Engineer: The target is Protein NATD1.

Target sequence: MAQAAQINVLDISTRLRVEHDKKRRQFSIRLNGSHDKAVLLYEYVGKKTVDLQHTEVPEAYRGREIAKHLAKAAMDFVVEEDLKAHLTCWYIQKFVKENPHPQYLERILH

Starting minibinder sequence: QFYYTVIFDSEEDREEFRRFYREKRRIYSEYIEDEERLVEIILRAYRRYAYVRRGPDFPFRIERQ

Computed backbone of the complex, before any changes:
């Protein structure tokens, strides 16, 4: 039916929406409506310092470039909130290497 | 004074926890001087990591003494 292309555009936009729960200190993307989520976890270690700790994408959804949306949201949050960040999560280290924007790089602690 | 006991069903899971704890302690101790708070934040971070990585039924316990 002619509606498949229209539905795909809306579904992609909805599926890629990153939610940020500041109380739980996580970013998430809902993948299949119910309880399948990709998540990125962080912790405050100081007032203006976070540890970007762990990224998890359910195995069935790996290879679809989902984690990069979480990593981008986390780094944008760090920049927007004037934070510094340790990157203990391997995926976020990779993301920053592949997207070495100066505003991200100046926030990263070693 | 205080300490925590963290209990796992396997040596492999215990060693994963020890690596996690050591890494977080190295970093977080630069920001958190209070020993009890430092340990509690690392254990909170581990519970969240374990929930996400291993699922809600992963059998481990954290006991404060």

Analyst: All the structures and outcomes here are computed predictions, and none has been checked by experiment.

Engineer: What does Y4F do in the binder's first strand?

Analyst: Y4 has no steady contact with the target. The mutant is inferior by the score, so the starting design remains the parent. F4 makes no contact either. Elsewhere, binder A45 stops resting against target E43, but nothing clearly links that to the missing hydroxyl.

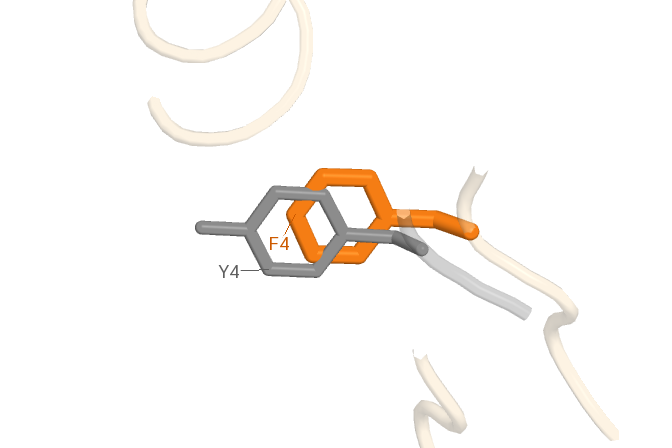
Binder mutation Y4F, with the old side chain gray and the new one orange; target residues, blue in close-ups, are too distant to appear. Throughout, dashed lines are the polar contacts of just the one model drawn; the description keeps to bonds found in a majority of the models.

Engineer: What about T5R in that strand, with I41L in helix 2?

Analyst: Neither original residue touches the target consistently. By the score this pair is superior, and it becomes the parent. Binder L41 now lies against target V45, while R5 has no partner. Leucine's different branching may reach that nonpolar side chain better, though the two mutations are not separated.

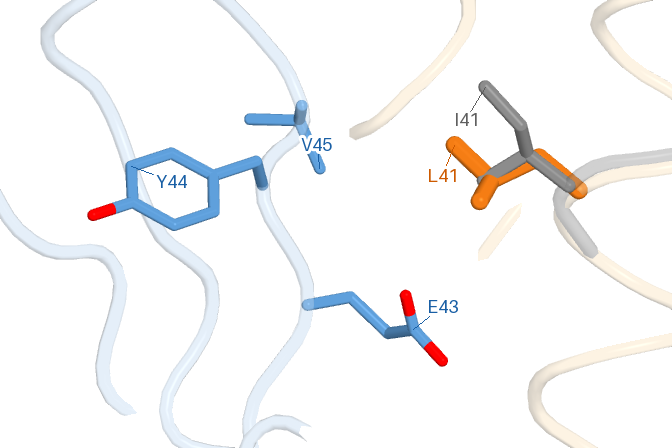
Binder I41L beside target E43, Y44 and V45.

Engineer: Next are Y28D and Y31I in helix 1, with V52S in helix 2.

Analyst: Binder Y28 lies against target V45 and hydrogen-bonds to D51. Binder Y31 covers target V45, T49 and H86, hydrogen-bonding to the histidine, and binder V52 sits on target V39, L41 and E56. The mutant is far inferior by the score and is dropped. It has no reliable placement on the target. Losing both rings and a nonpolar contact probably removes too much, and D28 could repel target D51.

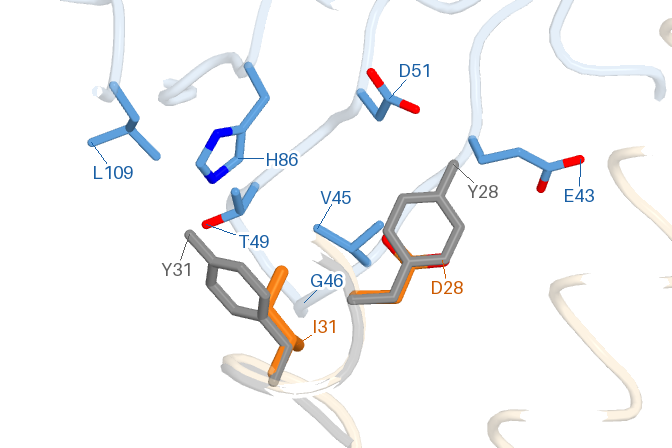
Binder Y31I and Y28D overlaid on the parent's pose, near target V45, T49, D51 and H86.

Engineer: And reversing a charge in helix 1 with E30R?

Analyst: E30 has no regular partner on the target. The mutation proves superior by the score and joins the parent. R30 hydrogen-bonds to the backbone of target H110. Arginine is long and can donate hydrogen bonds, which plausibly extends the interface to the end of the target chain.

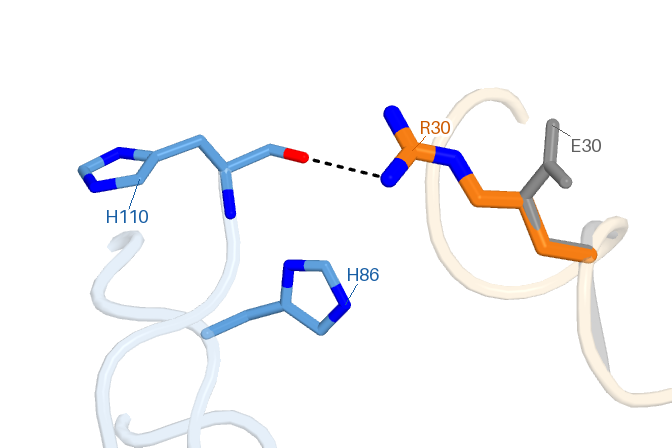
Binder E30R with target H86 and H110.

Engineer: How does Y4F fare in this parent?

Analyst: Y4 is still outside the interface. This time the score is about level, and the parent stays. F4 also contacts nothing on the target, so the contacts don't explain why the earlier penalty disappears.

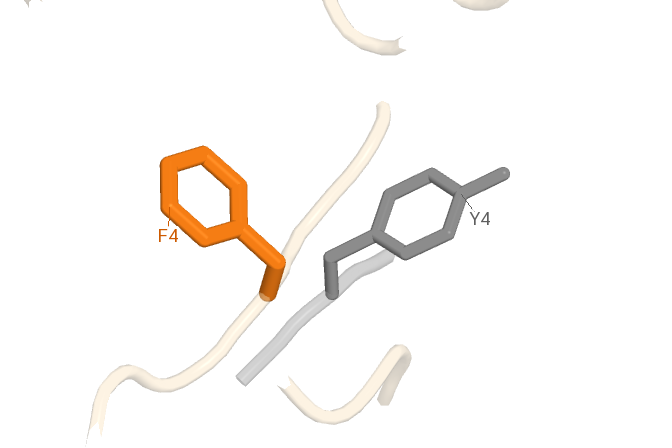
Binder Y4F, with no target residue near enough to draw.

Engineer: What happens with E23F in helix 1 and I62V in strand 2?

Analyst: Binder E23 only grazes target T88, and I62 has no stable contact. The mutant roughly ties with the parent and is not kept. F23 settles against target T88, and V62 stays out of contact. Binder L41 gains packing on target E43, but binder K24 and A45 lose theirs on target Q53 and E43, respectively. The gains and losses may cancel.

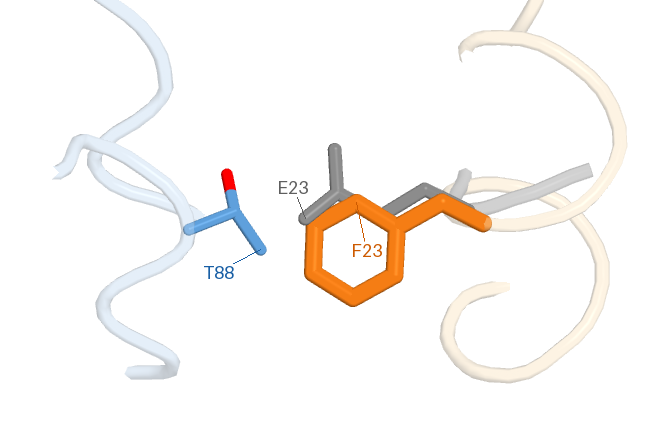
Binder E23F next to target T88.

Engineer: And E23F alone?

Analyst: It replaces the same glutamate at the edge of target T88. The result is inferior by the score, so E23 stays. The ring again meets T88, with the same gains and losses elsewhere. An added contact need not be a net benefit. I62V apparently offsets the cost, though the contacts don't show how.

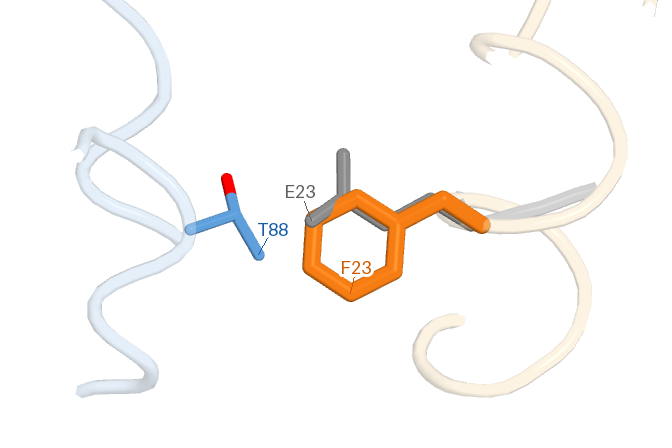
The single binder mutation E23F, with target T88.

Engineer: What about K24R, Y28M and R48V together?

Analyst: Binder K24 forms a salt bridge with target D51, leans on Q53 and hydrogen-bonds to T88. Binder Y28 engages target V45 and D51. Binder R48 hydrogen-bonds to the backbone of target R24, R25 and Y42, lies along target R25 and L41, and pairs with E43. The score rates this mutant far inferior, and it is discarded. No dependable pose emerges. Valine cannot reproduce arginine's side-chain hydrogen bonds, a likely cost, but any of the three mutations could contribute.

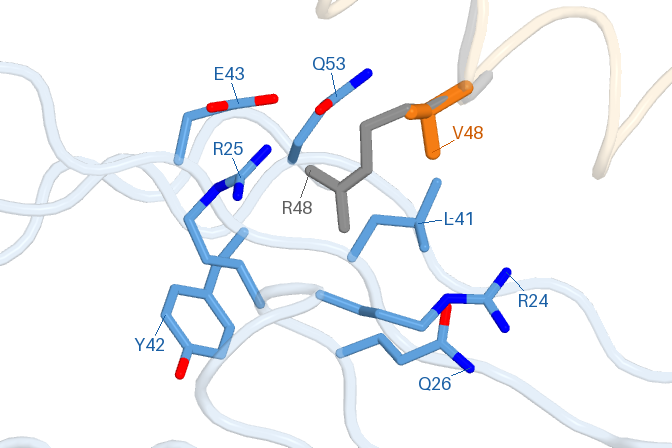
Binder R48V overlaid on the parent's pose, among target R24, R25, L41, Y42 and E43.

Engineer: What does D9E do in a binder loop?

Analyst: D9 makes no lasting target contact. The score is essentially unchanged, and the parent stands. E9 keeps the charge and also finds no partner, which probably explains the indifference.

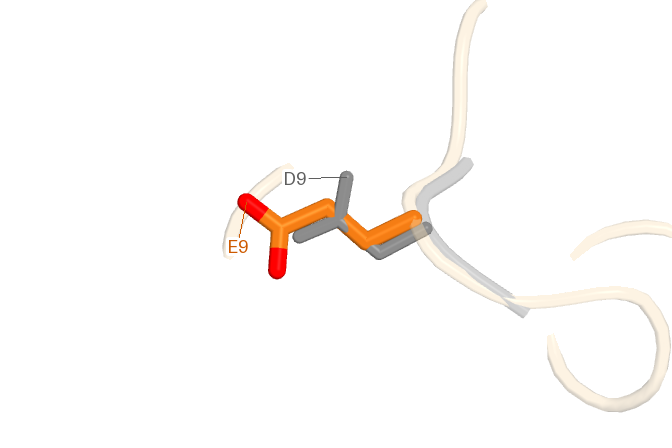
Binder D9E, with no target residue within drawing range.

Engineer: Suppose two arginines change, with R30L and R48M.

Analyst: Both bond to the target's backbone, R30 at H110 and R48 at R24, R25 and Y42. R48 also pairs with target E43. This mutant is inferior by the score, so both arginines remain. L30 loses touch with the target, and M48 retains only the packing on target L41. Methionine seems to imitate arginine's nonpolar stem without replacing its polar tip, although the cost can't be divided between the positions.

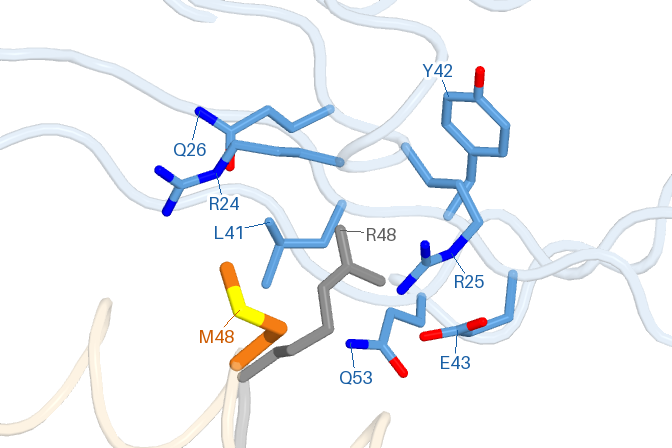
Binder R48M amid target R24, R25, L41, Y42 and E43.

Engineer: And D9E combined with another loop mutation, E33S?

Analyst: Neither D9 nor E33 engages the target. The mutant scores about the same and is set aside. E9 and S33 also stay clear, suggesting some freedom in these binder loops.

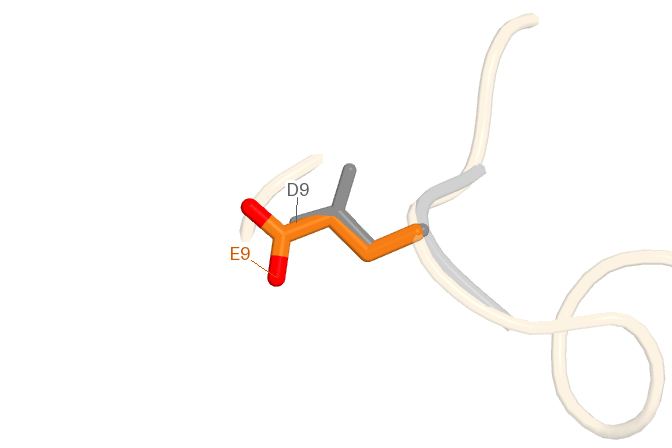
Binder D9E in the double mutant, with no target residue close by.

Engineer: How about R44Q and V52L in helix 2?

Analyst: Binder R44 makes a salt bridge with target E43 but sits near the positive target R25. Binder V52 rests on target V39, L41 and E56. The score is comparable, so the parent holds. Q44 merely brushes target R25 and E43, while L52 keeps valine's partners. Losing both an attraction and a repulsion may balance out, and leucine appears to fit the patch.

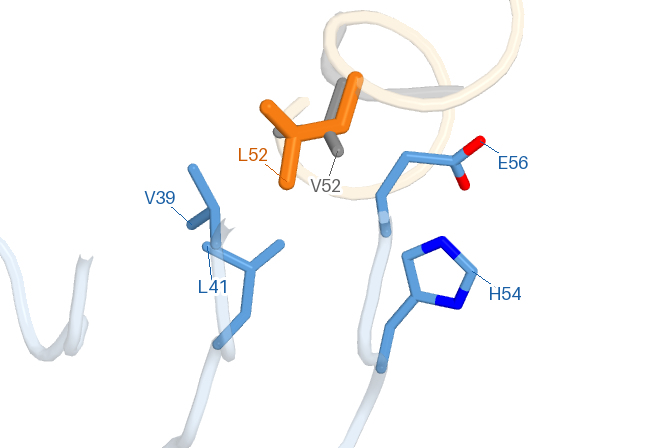
Binder V52L facing target V39, L41, H54 and E56.

Engineer: What comes of Y31V, L41V and V52A?

Analyst: Binder Y31 spans target V45, T49 and H86, binder L41 meets target V45, and binder V52 covers the patch around target V39. The combination is far inferior by the score and goes no further. V31 keeps only target V45, and binder V41 and A52 hardly reach the surface. Shortening all three probably leaves too little packing, despite new contacts elsewhere, such as binder I32 on target V45.

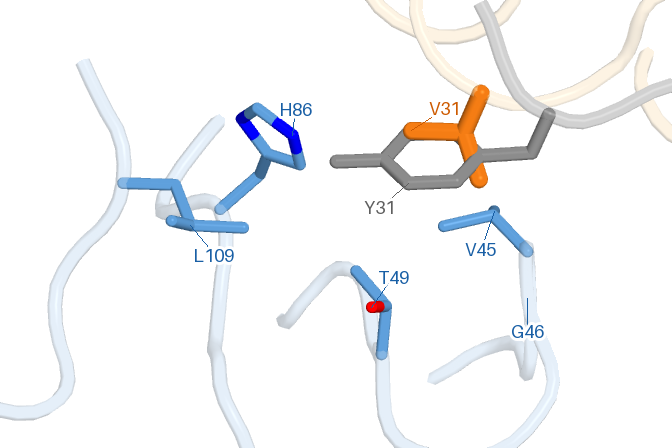
Binder Y31V near target V45, T49, H86 and L109.

Engineer: And K24T, L41I and Y49T?

Analyst: Binder K24 engages target D51, Q53 and T88, binder L41 touches target V45, and binder Y49 lies against target H54. By the score the mutant is far inferior, leaving the parent in place. T49 still meets H54, but T24 and I41 only skim the target. Binder Y31 also lets go of target H86. Threonine lacks lysine's reach and charge, so the lost salt bridge is a plausible cause among several.

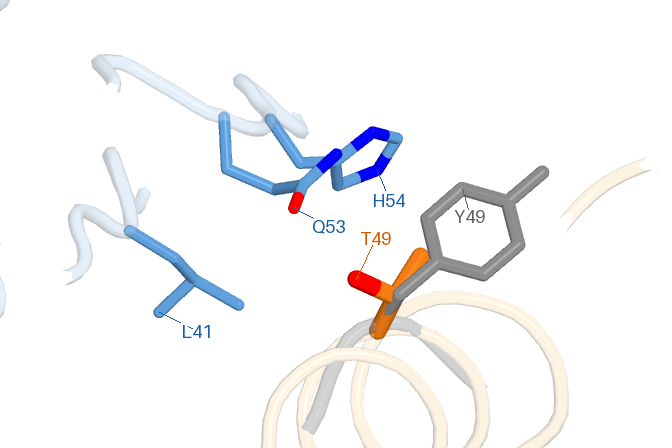
Binder Y49T with target L41, Q53 and H54.

Engineer: What about I7Y in strand 1, with L41R?

Analyst: Binder I7 has no steady contact, and binder L41 rests on target V45. The two designs are about even by the score, and the parent is retained. Y7 stays off the target, while R41 hydrogen-bonds to the backbone of target Y44. That polar contact may compensate for the lost packing.

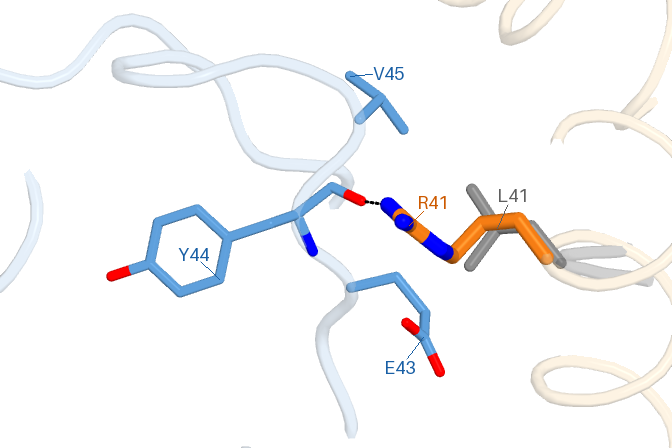
Binder L41R beside target E43, Y44 and V45.

Engineer: Now E23F comes with R25Y in the binder's helix 1 and V39S in its helix 2.

Analyst: E23 just brushes target T88, and binder R25 and V39 have no regular target contacts. This mutant is superior by the score, and all three mutations enter the parent. F23 lies on target T88, while Y25 and S39 remain off the interface. Binder Y28 gains a hydrogen bond to target Q53 as binder K24 and A45 lose contact with it, and binder L41 replaces A45 against target E43. Since E23F alone is inferior, one or both companions seem to matter, perhaps by adjusting how the helices sit.

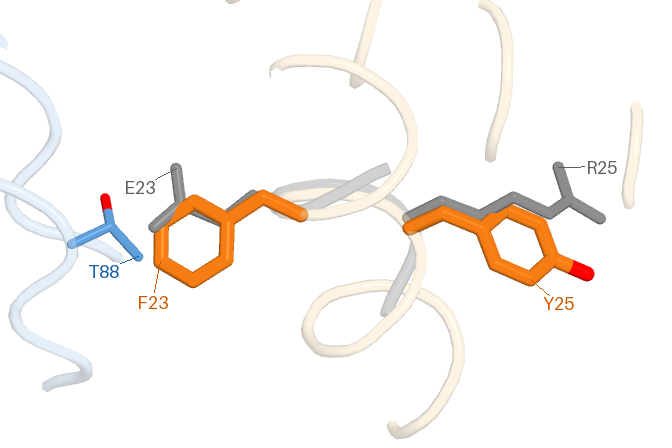
Binder E23F and R25Y, with target T88.

Engineer: What does I32W do, in the loop between the helices?

Analyst: Binder I32 has only a glancing contact with target V45. Tryptophan is far inferior by the score and is not adopted. W32 hydrogen-bonds to the backbone of V45, but the pose shifts. Binder Y28 loses its bond to target Q53, and binder L41 leaves target E43. The bulky ring probably fits only by displacing the binder.

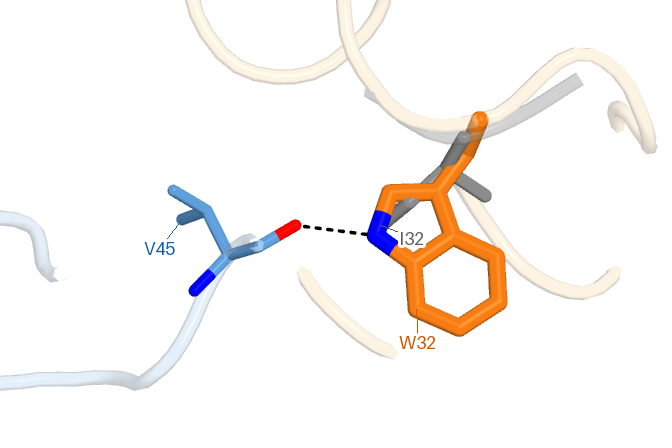
Binder I32W next to target V45.

Engineer: And V52S by itself?

Analyst: In this parent, binder V52 sits against target V39 and E56. The mutant comes out far inferior by the score, so valine stays. S52 scarcely reaches the patch, and a regained salt bridge between binder R48 and target E43 doesn't rescue it. Serine is likely too small and polar here. That agrees with the level result for the mutant carrying leucine and the large drop for the one carrying alanine.

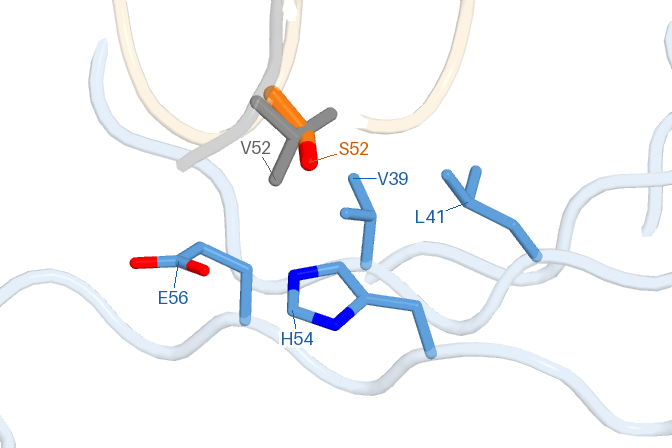
Binder V52S opposite target V39, L41, H54 and E56.

Engineer: How does Y28M with R44H compare?

Analyst: Binder Y28 lies on target V45 and D51 and hydrogen-bonds to D51 and Q53, while binder R44 pairs with target E43. The score places the mutant as inferior, and it is not kept. M28 nestles against target D51, H86 and T88 without tyrosine's hydrogen bonds, and H44 touches and hydrogen-bonds to target E43. Binder K24 trades its salt bridge to target D51 for backbone bonds, and binder I27 and Y31 lose some packing. Disturbing the network around D51 may be the cost, though R44H could share the blame.

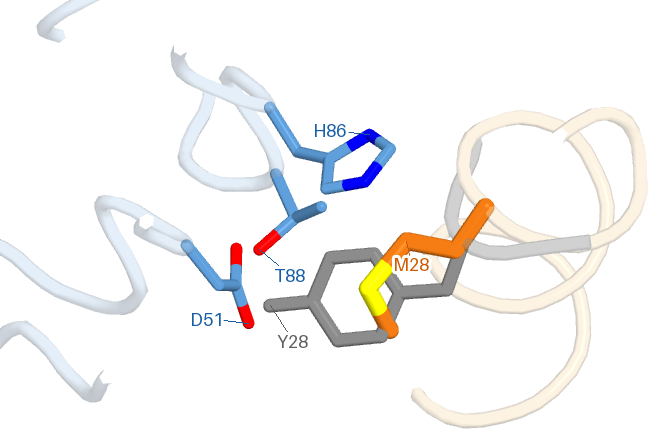
Binder Y28M, with the parent overlaid on the mutant's pose, near target D51, H86 and T88.

Engineer: Which design is best overall?

Analyst: The one carrying T5R, E23F, R25Y, E30R, V39S and I41L. It is far superior to the start by the score, and its interface is predicted with confidence.

Final sequence: QFYYRVIFDSEEDREEFRRFYRFKYRIYSRYIEDEERLSELILRAYRRYAYVRRGPDFPFRIERQ

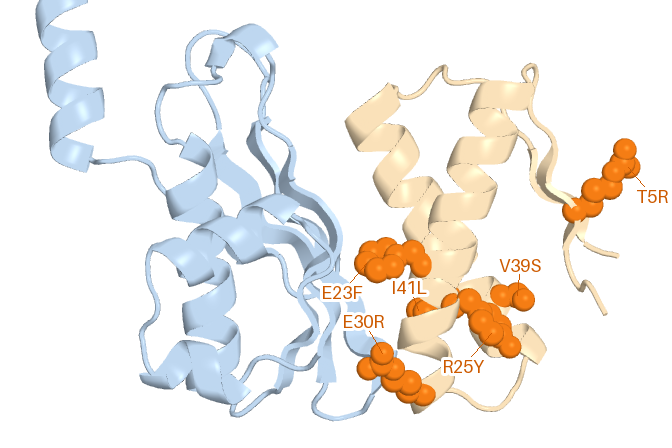
The final complex, with the target pale blue, the binder pale orange and side chains that differ from the start as orange spheres.

Engineer: So what does this target want from a binder?

Analyst: The predictions favor two helices laid across the target's strands. On helix 1, they favor lysine at 24 to pair with target D51, and tyrosines at 28 and 31 that combine packing around target V45 with hydrogen bonds to D51, Q53 and H86. Arginine at 30 reaches the backbone of target H110, and binder I27 rests on target H86. Phenylalanine at 23 covers target T88, but is favored only alongside R25Y and V39S.

On helix 2, they favor arginine at 48 to bond with the target's backbone, and a nonpolar side chain the size of valine or leucine at 52, against target V39. Binder Y49 meets target H54, and binder R53 pairs with target E56. Binder positions 41 and 44 look more flexible, taking leucine or arginine at the first and arginine or glutamine at the second.

The clearest things to avoid are serine at binder position 52 and a bulky tryptophan at 32, since single mutations isolate both. Shortening binder residues 24, 28, 31 or 48, or removing their polar tips, is also disfavored in the predictions, though that evidence comes from combined mutations.